Client: The target is a PAS domain S-box-containing protein from Paenibacillus: MAVRRETIGQVGMNLVWKQEWRPQGENIRASRTNGLPDSRLAAYMDYHPDAIVLLNREGIMLRVNRTFETMFGYTRAEVENKLAYECPVIPPSELPGVAERHARALNGEVVAGVETVRIAKDGRRIDVVVTVRPLVRGDDGVDIWISEFRDVTWQRH

The starting design is an 87-residue minibinder: MKEKAEELAEKMLEFFREHLSDDEEVFEKYKELVDKIAEAIEEGKPPNEVFSAFFRLLIFVEKNFPSQLSKLSDKFSKEIMRVLGLE

Folding the sequences together gives this model.
């Protein structure tokens, strides 16, 4: 697979990839999802009370649900097919924790119930409980992970 | 920042020799990923982009040396933060 990534410092944002990842076929093995139409599975995700992100092994956000959009203030168009680490919801102080959890997830662990912080587009601090699970397995291990974010800000203040 | 980035890269390369392998082909691929981390730091990229480059190294290490992934991740996450002045 030829992936062109430009590490772009233009405009000073530096968190935006100019090239989208191009999957060969479906990034999610939806053809084996019990025969339900993809539109019904998408609606199920959008009714979920927690923010959901589907990630591939490269760390690209393949899909976010509606709750992600309302919780963090970023649209699907702004974040899908971008690198999760470069999404501005992760404050720099939390980056080592994200790396640790991703290392455990890469090793196949379910990382459940981790309390951490995200920053919404409007600058609001959001205390979340994050869970990372394998979702889709391919021939060489896990292809897709699901990350779930439960907003617990009201419990904390 | 260039000097600190080069020092970090050298530590990452030493880690490979001490803990991972003597395989020169695998080392060259590892080194390419380490160099991308150093480049991001030298170019003044945001911490998030530096960690994005670091994650690519973690993917490589998981694929080739899964038992060493946690040790490498923990050590160099902290070292990156120190180099960036974010401790």
């Amino acid at each position: 697979m030829a992936v062109r990534r430009e590490t772009i410092g233009q405009v000073g944002m530096n968190l935006v990839w100019k090239q989208e990842w191009r999957p060969q076929g479906e990034n999610i093995r939806a053809s084996r999802t019990n025969g339900l139409p993809d539109s019904r599975l998408a609606a199920y995700m959008d009714y979920h009370p927690d923010a959901i992100v589907l990630l591939n092994r490269e760390g690209i956000m393949l899909r976010v649900n509606r709750t992600f959009e309302t919780m963090f203030g970023y649209t699907r168009a702004e974040v899908e097919n971008k690198l999760a680490y470069e999404c501005p919801v992760i404050p720099p102080s939390e980056l080592p924790g994200v790396a640790e959890r991703h290392a455990r997830a890469l090793n196949g662990e379910v990382v459940a119930g981790v309390e951490t912080v995200r920053i919404a587009k409007d600058g609001r601090r959001i205390d979340v409980v994050v869970t990372v699970r394998p979702l889709v397995r391919g021939d060489d291990g896990v292809d897709i992970w699901i990350s779930e974010f439960r907003d617990v800000t009201w419990q904390r203040h | 920042m260039k000097e600190k980035a080069e020092e970090l890269a050298e530590k990452m390369l030493e880690f490979f020799r001490e803990h991972l392998s003597d395989d020169e082909e695998v080392f060259e691929k590892y080194k390419e990923l380490v160099d991308k981390i150093a480049e991001a730091i030298e170019e003044g990229k945001p911490p998030n982009e530096v960690f994005s480059a670091f994650f690519r190294l973690l993917i490589f290490v998981e694929k080739n040396f899964p038992s060493q992934l946690s040790k490498l991740s923990d050590k160099f996450s902290k070292e990156i933060m120190r180099v960036l002045g974010l401790e």

Where do they meet?

Consultant: Binder helices 3 and 4 cover a mostly helical target surface, where Tyr85, Leu95, Pro96, Ala99, Ala103 and Leu106 offer nonpolar contact, bordered by Arg57, Glu58, Glu86, Glu100 and Asn107. All structures and outcomes here are computed, and none has been measured. Each candidate is compared with the reference, the best design so far.

Client: What is the net effect on binding of Arg56Leu?

Consultant: A large predicted loss, with no reliable docked structure. Binder Arg56, in helix 3, only grazes target Glu58 and Leu83, so its contacts don't explain the drop.

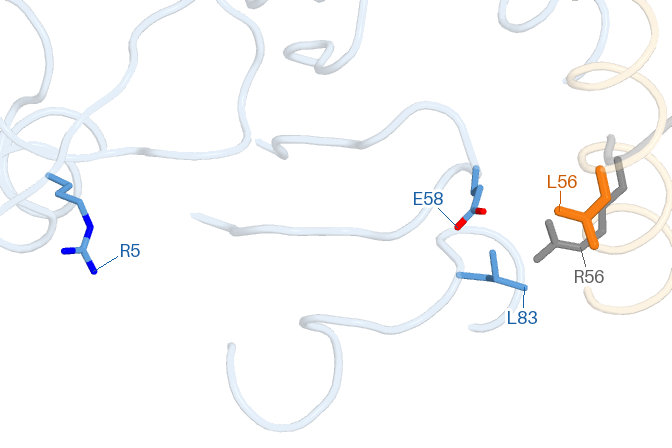
Arg56Leu near target Glu58 and Leu83, with the old side chain gray, the new one orange and target residues blue. Only one of the repeated predictions is pictured each time, with dashes for its possible hydrogen bonds; some don't hold up in repeat predictions, and the text doesn't count them.

Client: With Pro47Gly, Phe51Leu and Phe55Tyr, would the complex be more or less stable?

Consultant: Much less stable in the prediction, which finds no convincing arrangement. In the reference's helix 3, Pro47 touches target Pro92, Phe51 covers target Tyr85, Leu95, Pro96 and Ala99, and Phe55 meets target Glu58, Tyr85, His102 and Leu106. Shrinking two side chains and adding a hydroxyl may spoil that packing, but the effects can't be separated.

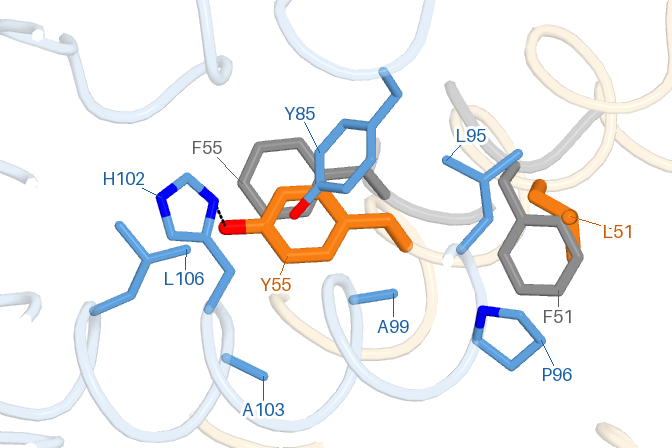
Phe55Tyr and Phe51Leu beside target Tyr85, Leu95, Ala99 and Leu106.

Client: Is Leu58Met deleterious to binding?

Consultant: No, it is predicted to be advantageous, and becomes the reference. The binder's leucine in helix 3 only brushes target Ala99 and Leu106, whereas methionine settles against Ala99, His102 and Ala103. Its longer, flexible chain probably reaches the target helix better. Binder Phe55 also picks up target Gly59, and binder Ser73 hydrogen-bonds to the target's Ala99 backbone.

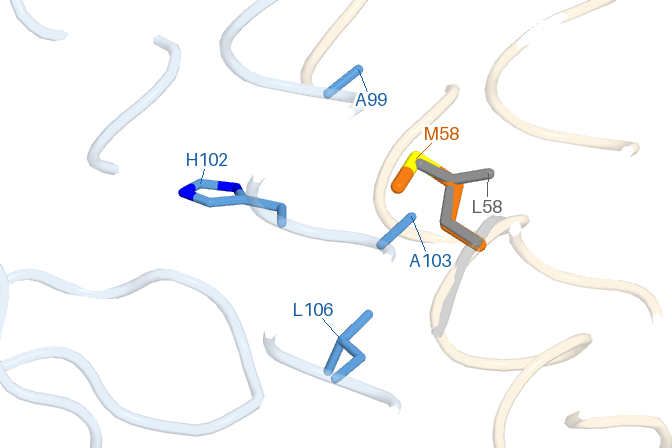
Leu58Met beside target Ala99, His102, Ala103 and Leu106.

Client: Might Pro46Ser, Glu62Gln and Ser70Asn together make a weaker binder?

Consultant: A stronger one, in fact, as modelled, so all three carry forward. At binder position 62, glutamine gives up glutamate's salt bridge to target Arg57, keeps touching Leu106 and hydrogen-bonds to Asn107. The backbone of binder Pro66 also bonds to that asparagine. Binder Asn70 only skims the target, and loop position 46 has no lasting contact either way. The new hydrogen bonds may explain the gain, though no swap is isolated.

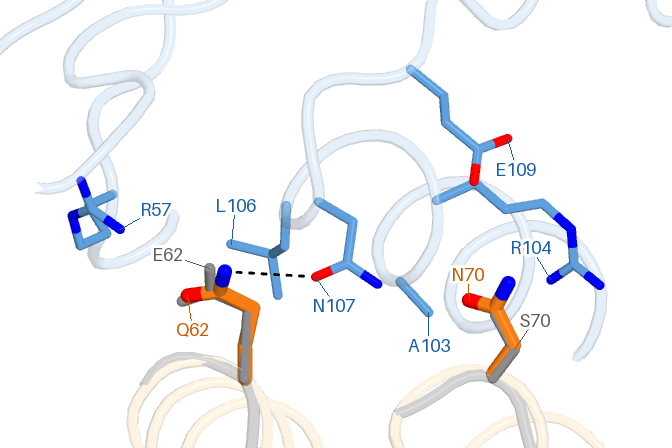
Glu62Gln and Ser70Asn near target Arg57, Leu106 and Asn107.

Client: What net effect do Pro47His, Phe55Tyr and Leu69Ser have?

Consultant: A predicted loss. Binder His47 still touches target Pro92, while Tyr55 bonds to the target's Arg57 backbone but leaves His102. In binder helix 4, Ser69 trades leucine's packing on target Ala103 and Leu106 for a hydrogen bond to Asn107. Binder Met58 also loses target His102. Salt bridges form elsewhere, but apparently don't make up for the lost packing.

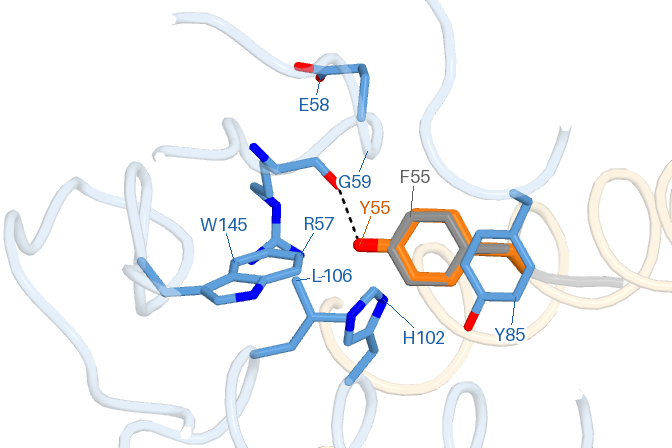
Phe55Tyr among target Arg57, Tyr85, His102 and Leu106.

Client: Would Phe51Asn, Gln62Asp and Leu69Pro make the complex more or less stable?

Consultant: Far less stable, by the calculation, with no trustworthy placement. Each is suspect: asparagine is small and polar for the surface around target Leu95, aspartate may fall short of target Asn107, and proline can disrupt binder helix 4.

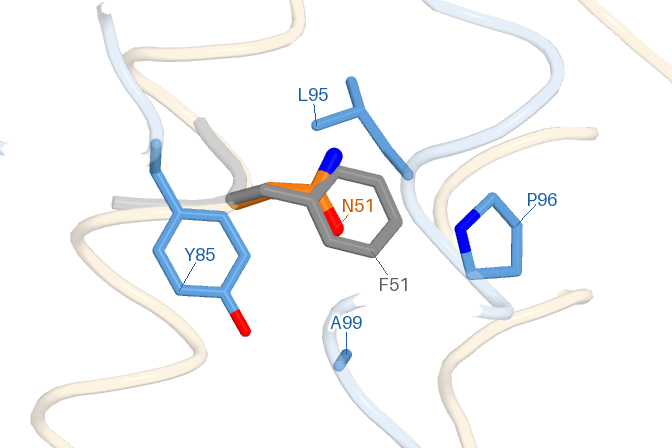
Phe51Asn, laid onto the reference's pose, near target Tyr85, Leu95, Pro96 and Ala99.

Client: Are Ser52Ala, Gln62Glu and Leu69Lys deleterious?

Consultant: Yes, the prediction is heavily against them. Binder Ala52 touches target Leu83 but cannot keep serine's hydrogen bond to Glu86. Binder Glu62 retains target Leu106 but loses the Asn107 bond, without regaining its salt bridge. Binder Lys69 leaves target Ala103 and Leu106 for Asn107. Polar anchors and nonpolar packing go together, so both may contribute.

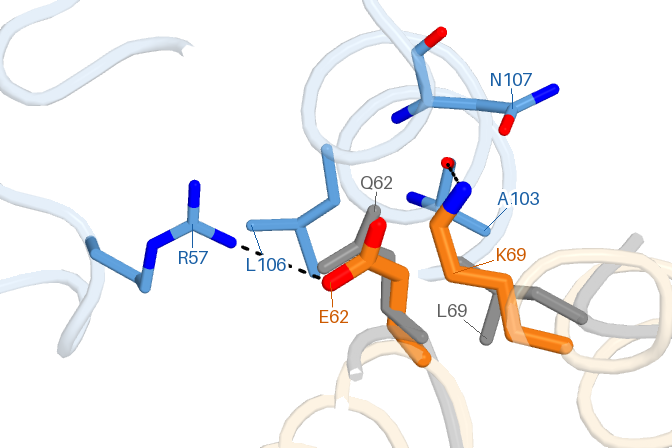
Gln62Glu and Leu69Lys near target Ala103, Leu106 and Asn107.

Client: I wonder whether Lys29Glu weakens the binder.

Consultant: Predicted binding is about equivalent, so the reference stays. Neither side chain at this spot in binder helix 2 holds any contact with the target, which probably explains why reversing the charge matters little.

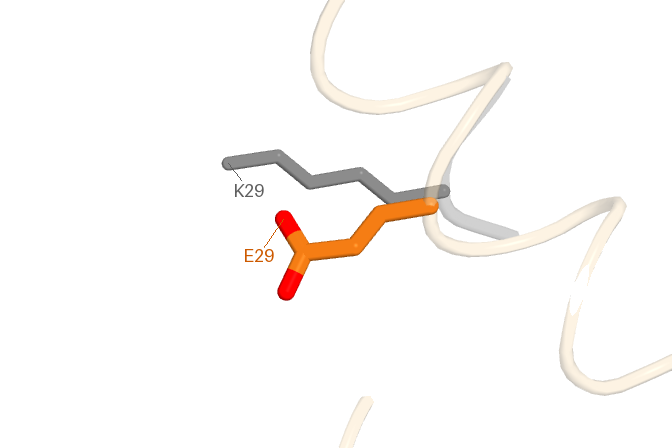
Lys29Glu, with no target residue close enough to be drawn.

Client: What is the net effect of Glu49Asp, Leu69Phe and Ser73Gly?

Consultant: A large computed loss, leaving the binding position uncertain. Binder Asp49 retains a negative charge where glutamate lies near target Glu86. Phenylalanine may crowd leucine's place on target Ala103 and Leu106, while glycine removes the hydroxyl near target Ala99 and may loosen binder helix 4.

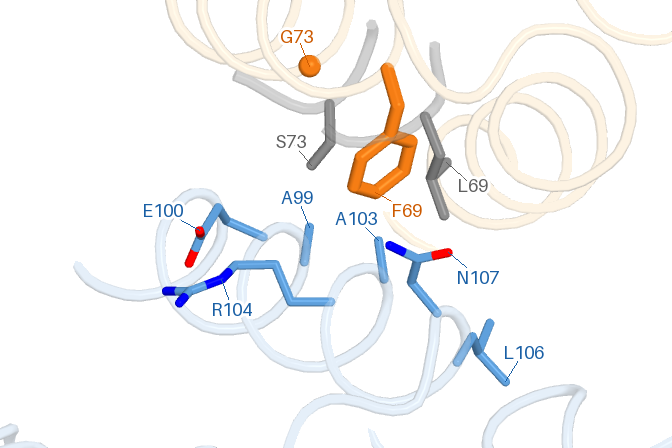
Leu69Phe and Ser73Gly near target Ala99, Ala103 and Leu106.

Client: Is the complex more or less stable with Pro47Ala, Glu49Arg and Ser77Thr?

Consultant: About equally stable in the model, so they aren't kept. Binder Arg49 replaces a like-charge pairing with a salt bridge to target Glu86, but binder Ala47 only grazes target Pro92 and Leu95. Binder Thr77 preserves serine's contact with target Pro96 and bond to Glu100, while binder Ser73 loses its hydrogen bond. These changes may cancel, or each may matter little.

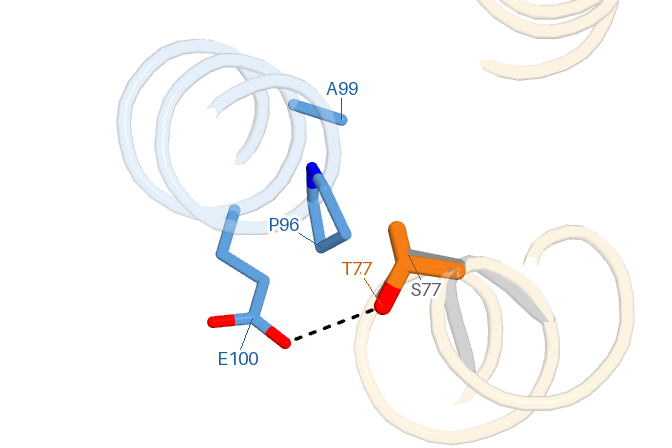
Ser77Thr near target Pro96 and Glu100, with the old binder laid onto the new pose.

Client: Are Phe54Trp, Gln62Leu and Leu69Phe deleterious?

Consultant: Yes, severely, as predicted. Binder Trp54 scarcely reaches target Ala99, where phenylalanine packs. Binder Leu62 touches target Ala103, Arg104 and Asn107 without glutamine's hydrogen bond, and binder Phe69 moves to target Glu100 and Arg104. Farther off, binder Asn48 loses its bond to target Ile90, and binder Phe51 leaves target Tyr85. The added bulk seems to shift the whole binder.

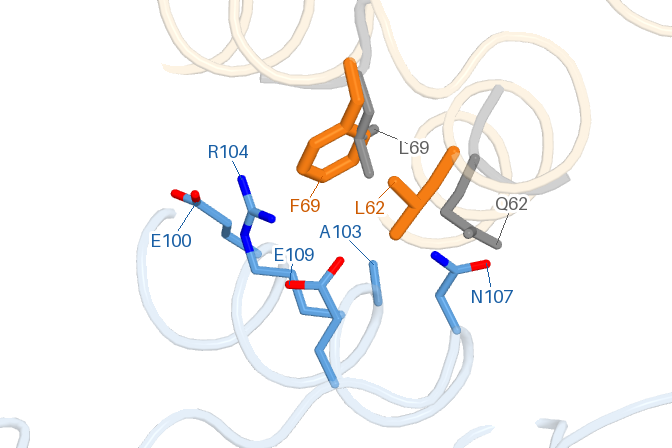
Gln62Leu and Leu69Phe near target Glu100, Arg104 and Asn107, with the old binder laid onto the new pose.

Client: Could you tell me if Ser77Ala makes a weaker binder?

Consultant: It is expected to bind about as well, and the reference stands. In binder helix 4, alanine still rests on target Pro96 but drops the hydrogen bond to Glu100, suggesting that bond adds little.

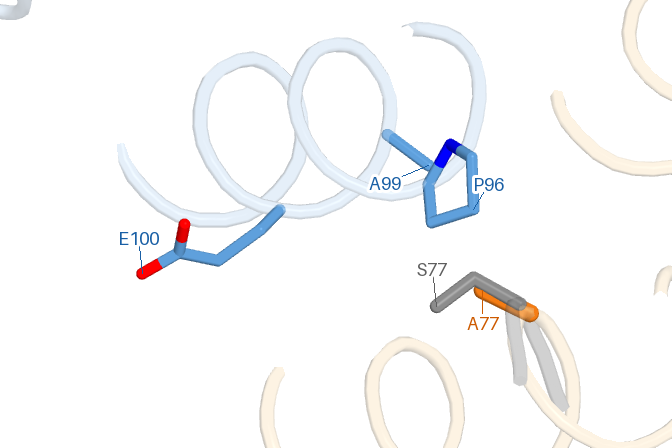
Ser77Ala beside target Pro96, Ala99 and Glu100.

Client: What do Phe51Leu, Arg56Glu and Pro66Ser do to binding overall?

Consultant: They bring a large predicted loss. Binder Leu51 keeps target Tyr85 and Leu95 but no longer spans to Pro96 and Ala99. Binder Glu56 loses arginine's faint touch on target Leu83, while binder Ser66 preserves the backbone bond to target Asn107. The missing ring is a plausible cause, but so is losing Arg56, given the Arg56Leu result.

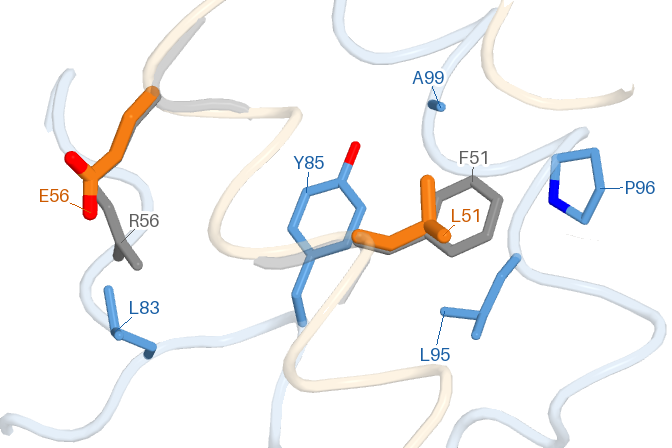
Phe51Leu and Arg56Glu near target Leu83, Tyr85, Leu95 and Ala99.

Client: Would Ser73Thr leave the complex more or less stable?

Consultant: About as stable, computationally, so serine stays. Threonine exchanges the bond to the target's Ala99 backbone for packing against Ala99, Glu100 and Ala103. Its extra methyl group may compensate.

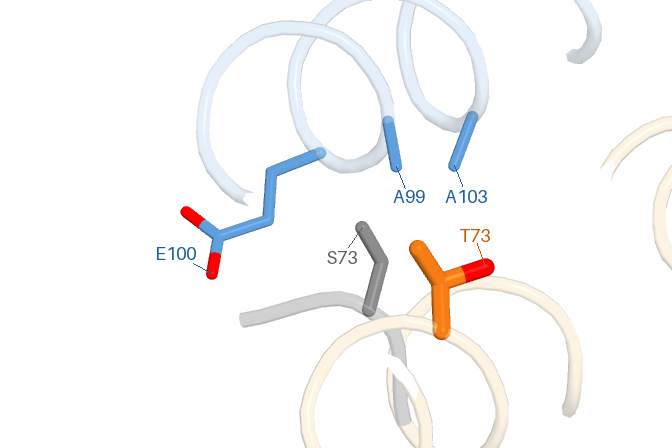
Ser73Thr beside target Ala99, Glu100 and Ala103.

Client: Is Asn48Ile deleterious?

Consultant: Yes, predicted binding falls. In binder helix 3, asparagine hydrogen-bonds to the backbone of target Tyr85 and Ile90 and touches Leu95. Isoleucine cannot make those bonds and simply leans on Tyr85. Binder Phe51 also loses that tyrosine, and binder Ser52 its bond to target Glu86, so the amide probably holds this end in place.

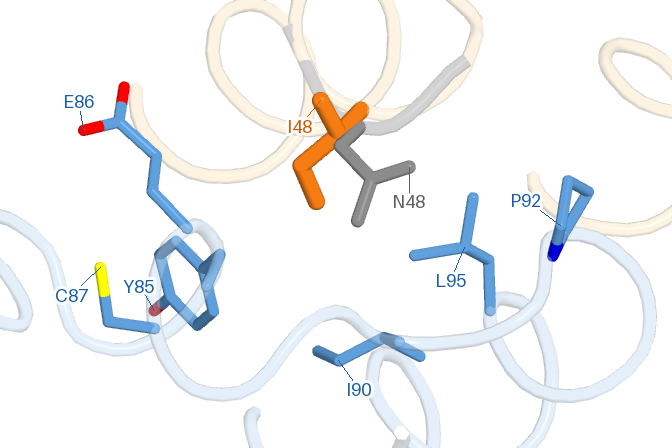
Asn48Ile near target Tyr85, Ile90 and Leu95.

Client: Might Asn48Phe, Asn70Glu and Ser77Trp weaken the binder?

Consultant: Yes, greatly in the prediction, and no dependable complex emerges. Binder Phe48 lacks the amide that grips the target backbone, Glu70 puts negative charge near target Glu109, and Trp77 may be too large beside target Pro96. Only position 48 has separate evidence of a cost.

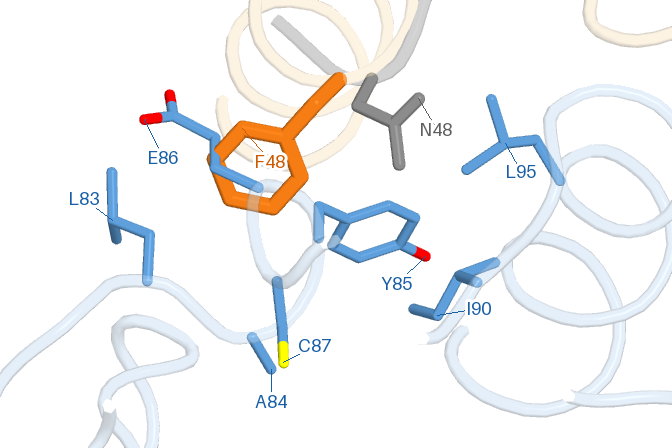
Asn48Phe, laid onto the reference's pose, near target Tyr85, Ile90 and Leu95.

Client: Which design comes out best?

Consultant: The one carrying Pro46Ser, Leu58Met, Glu62Gln and Ser70Asn, with a confidently modelled interface and far better predicted binding than the start: MKEKAEELAEKMLEFFREHLSDDEEVFEKYKELVDKIAEAIEEGKSPNEVFSAFFRLMIFVQKNFPSQLNKLSDKFSKEIMRVLGLE

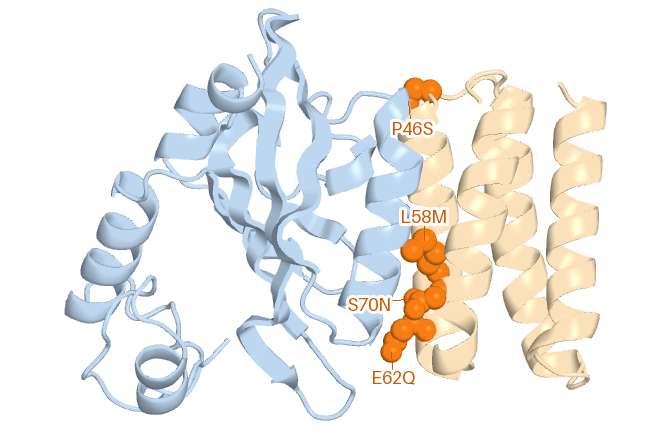
The final complex, with the target pale blue, the binder pale orange and side chains that differ from the start as orange spheres.

Client: So what does this target want from a binder?

Consultant: The predictions favor a nonpolar center with an amide at each end. Binder Met58 reaches target Ala99, His102 and Ala103, and binder Asn48 bonds to the target backbone at Tyr85 and Ile90. Both have support from single swaps.

Grouped swaps suggest, less firmly, keeping binder Phe51 and Phe55 around target Tyr85, binder Leu69 on target Ala103 and Leu106, and binder Gln62 bonded to target Asn107. Small side chains suit binder positions 73 and 77, whose hydrogen bonds appear dispensable.

The predictions argue against replacing Arg56 despite its sparse contacts, putting a hydrophobic residue at 48, shrinking Phe51, or making Leu69 polar or bulkier. They also give no sign that extra salt bridges can substitute for a close fit.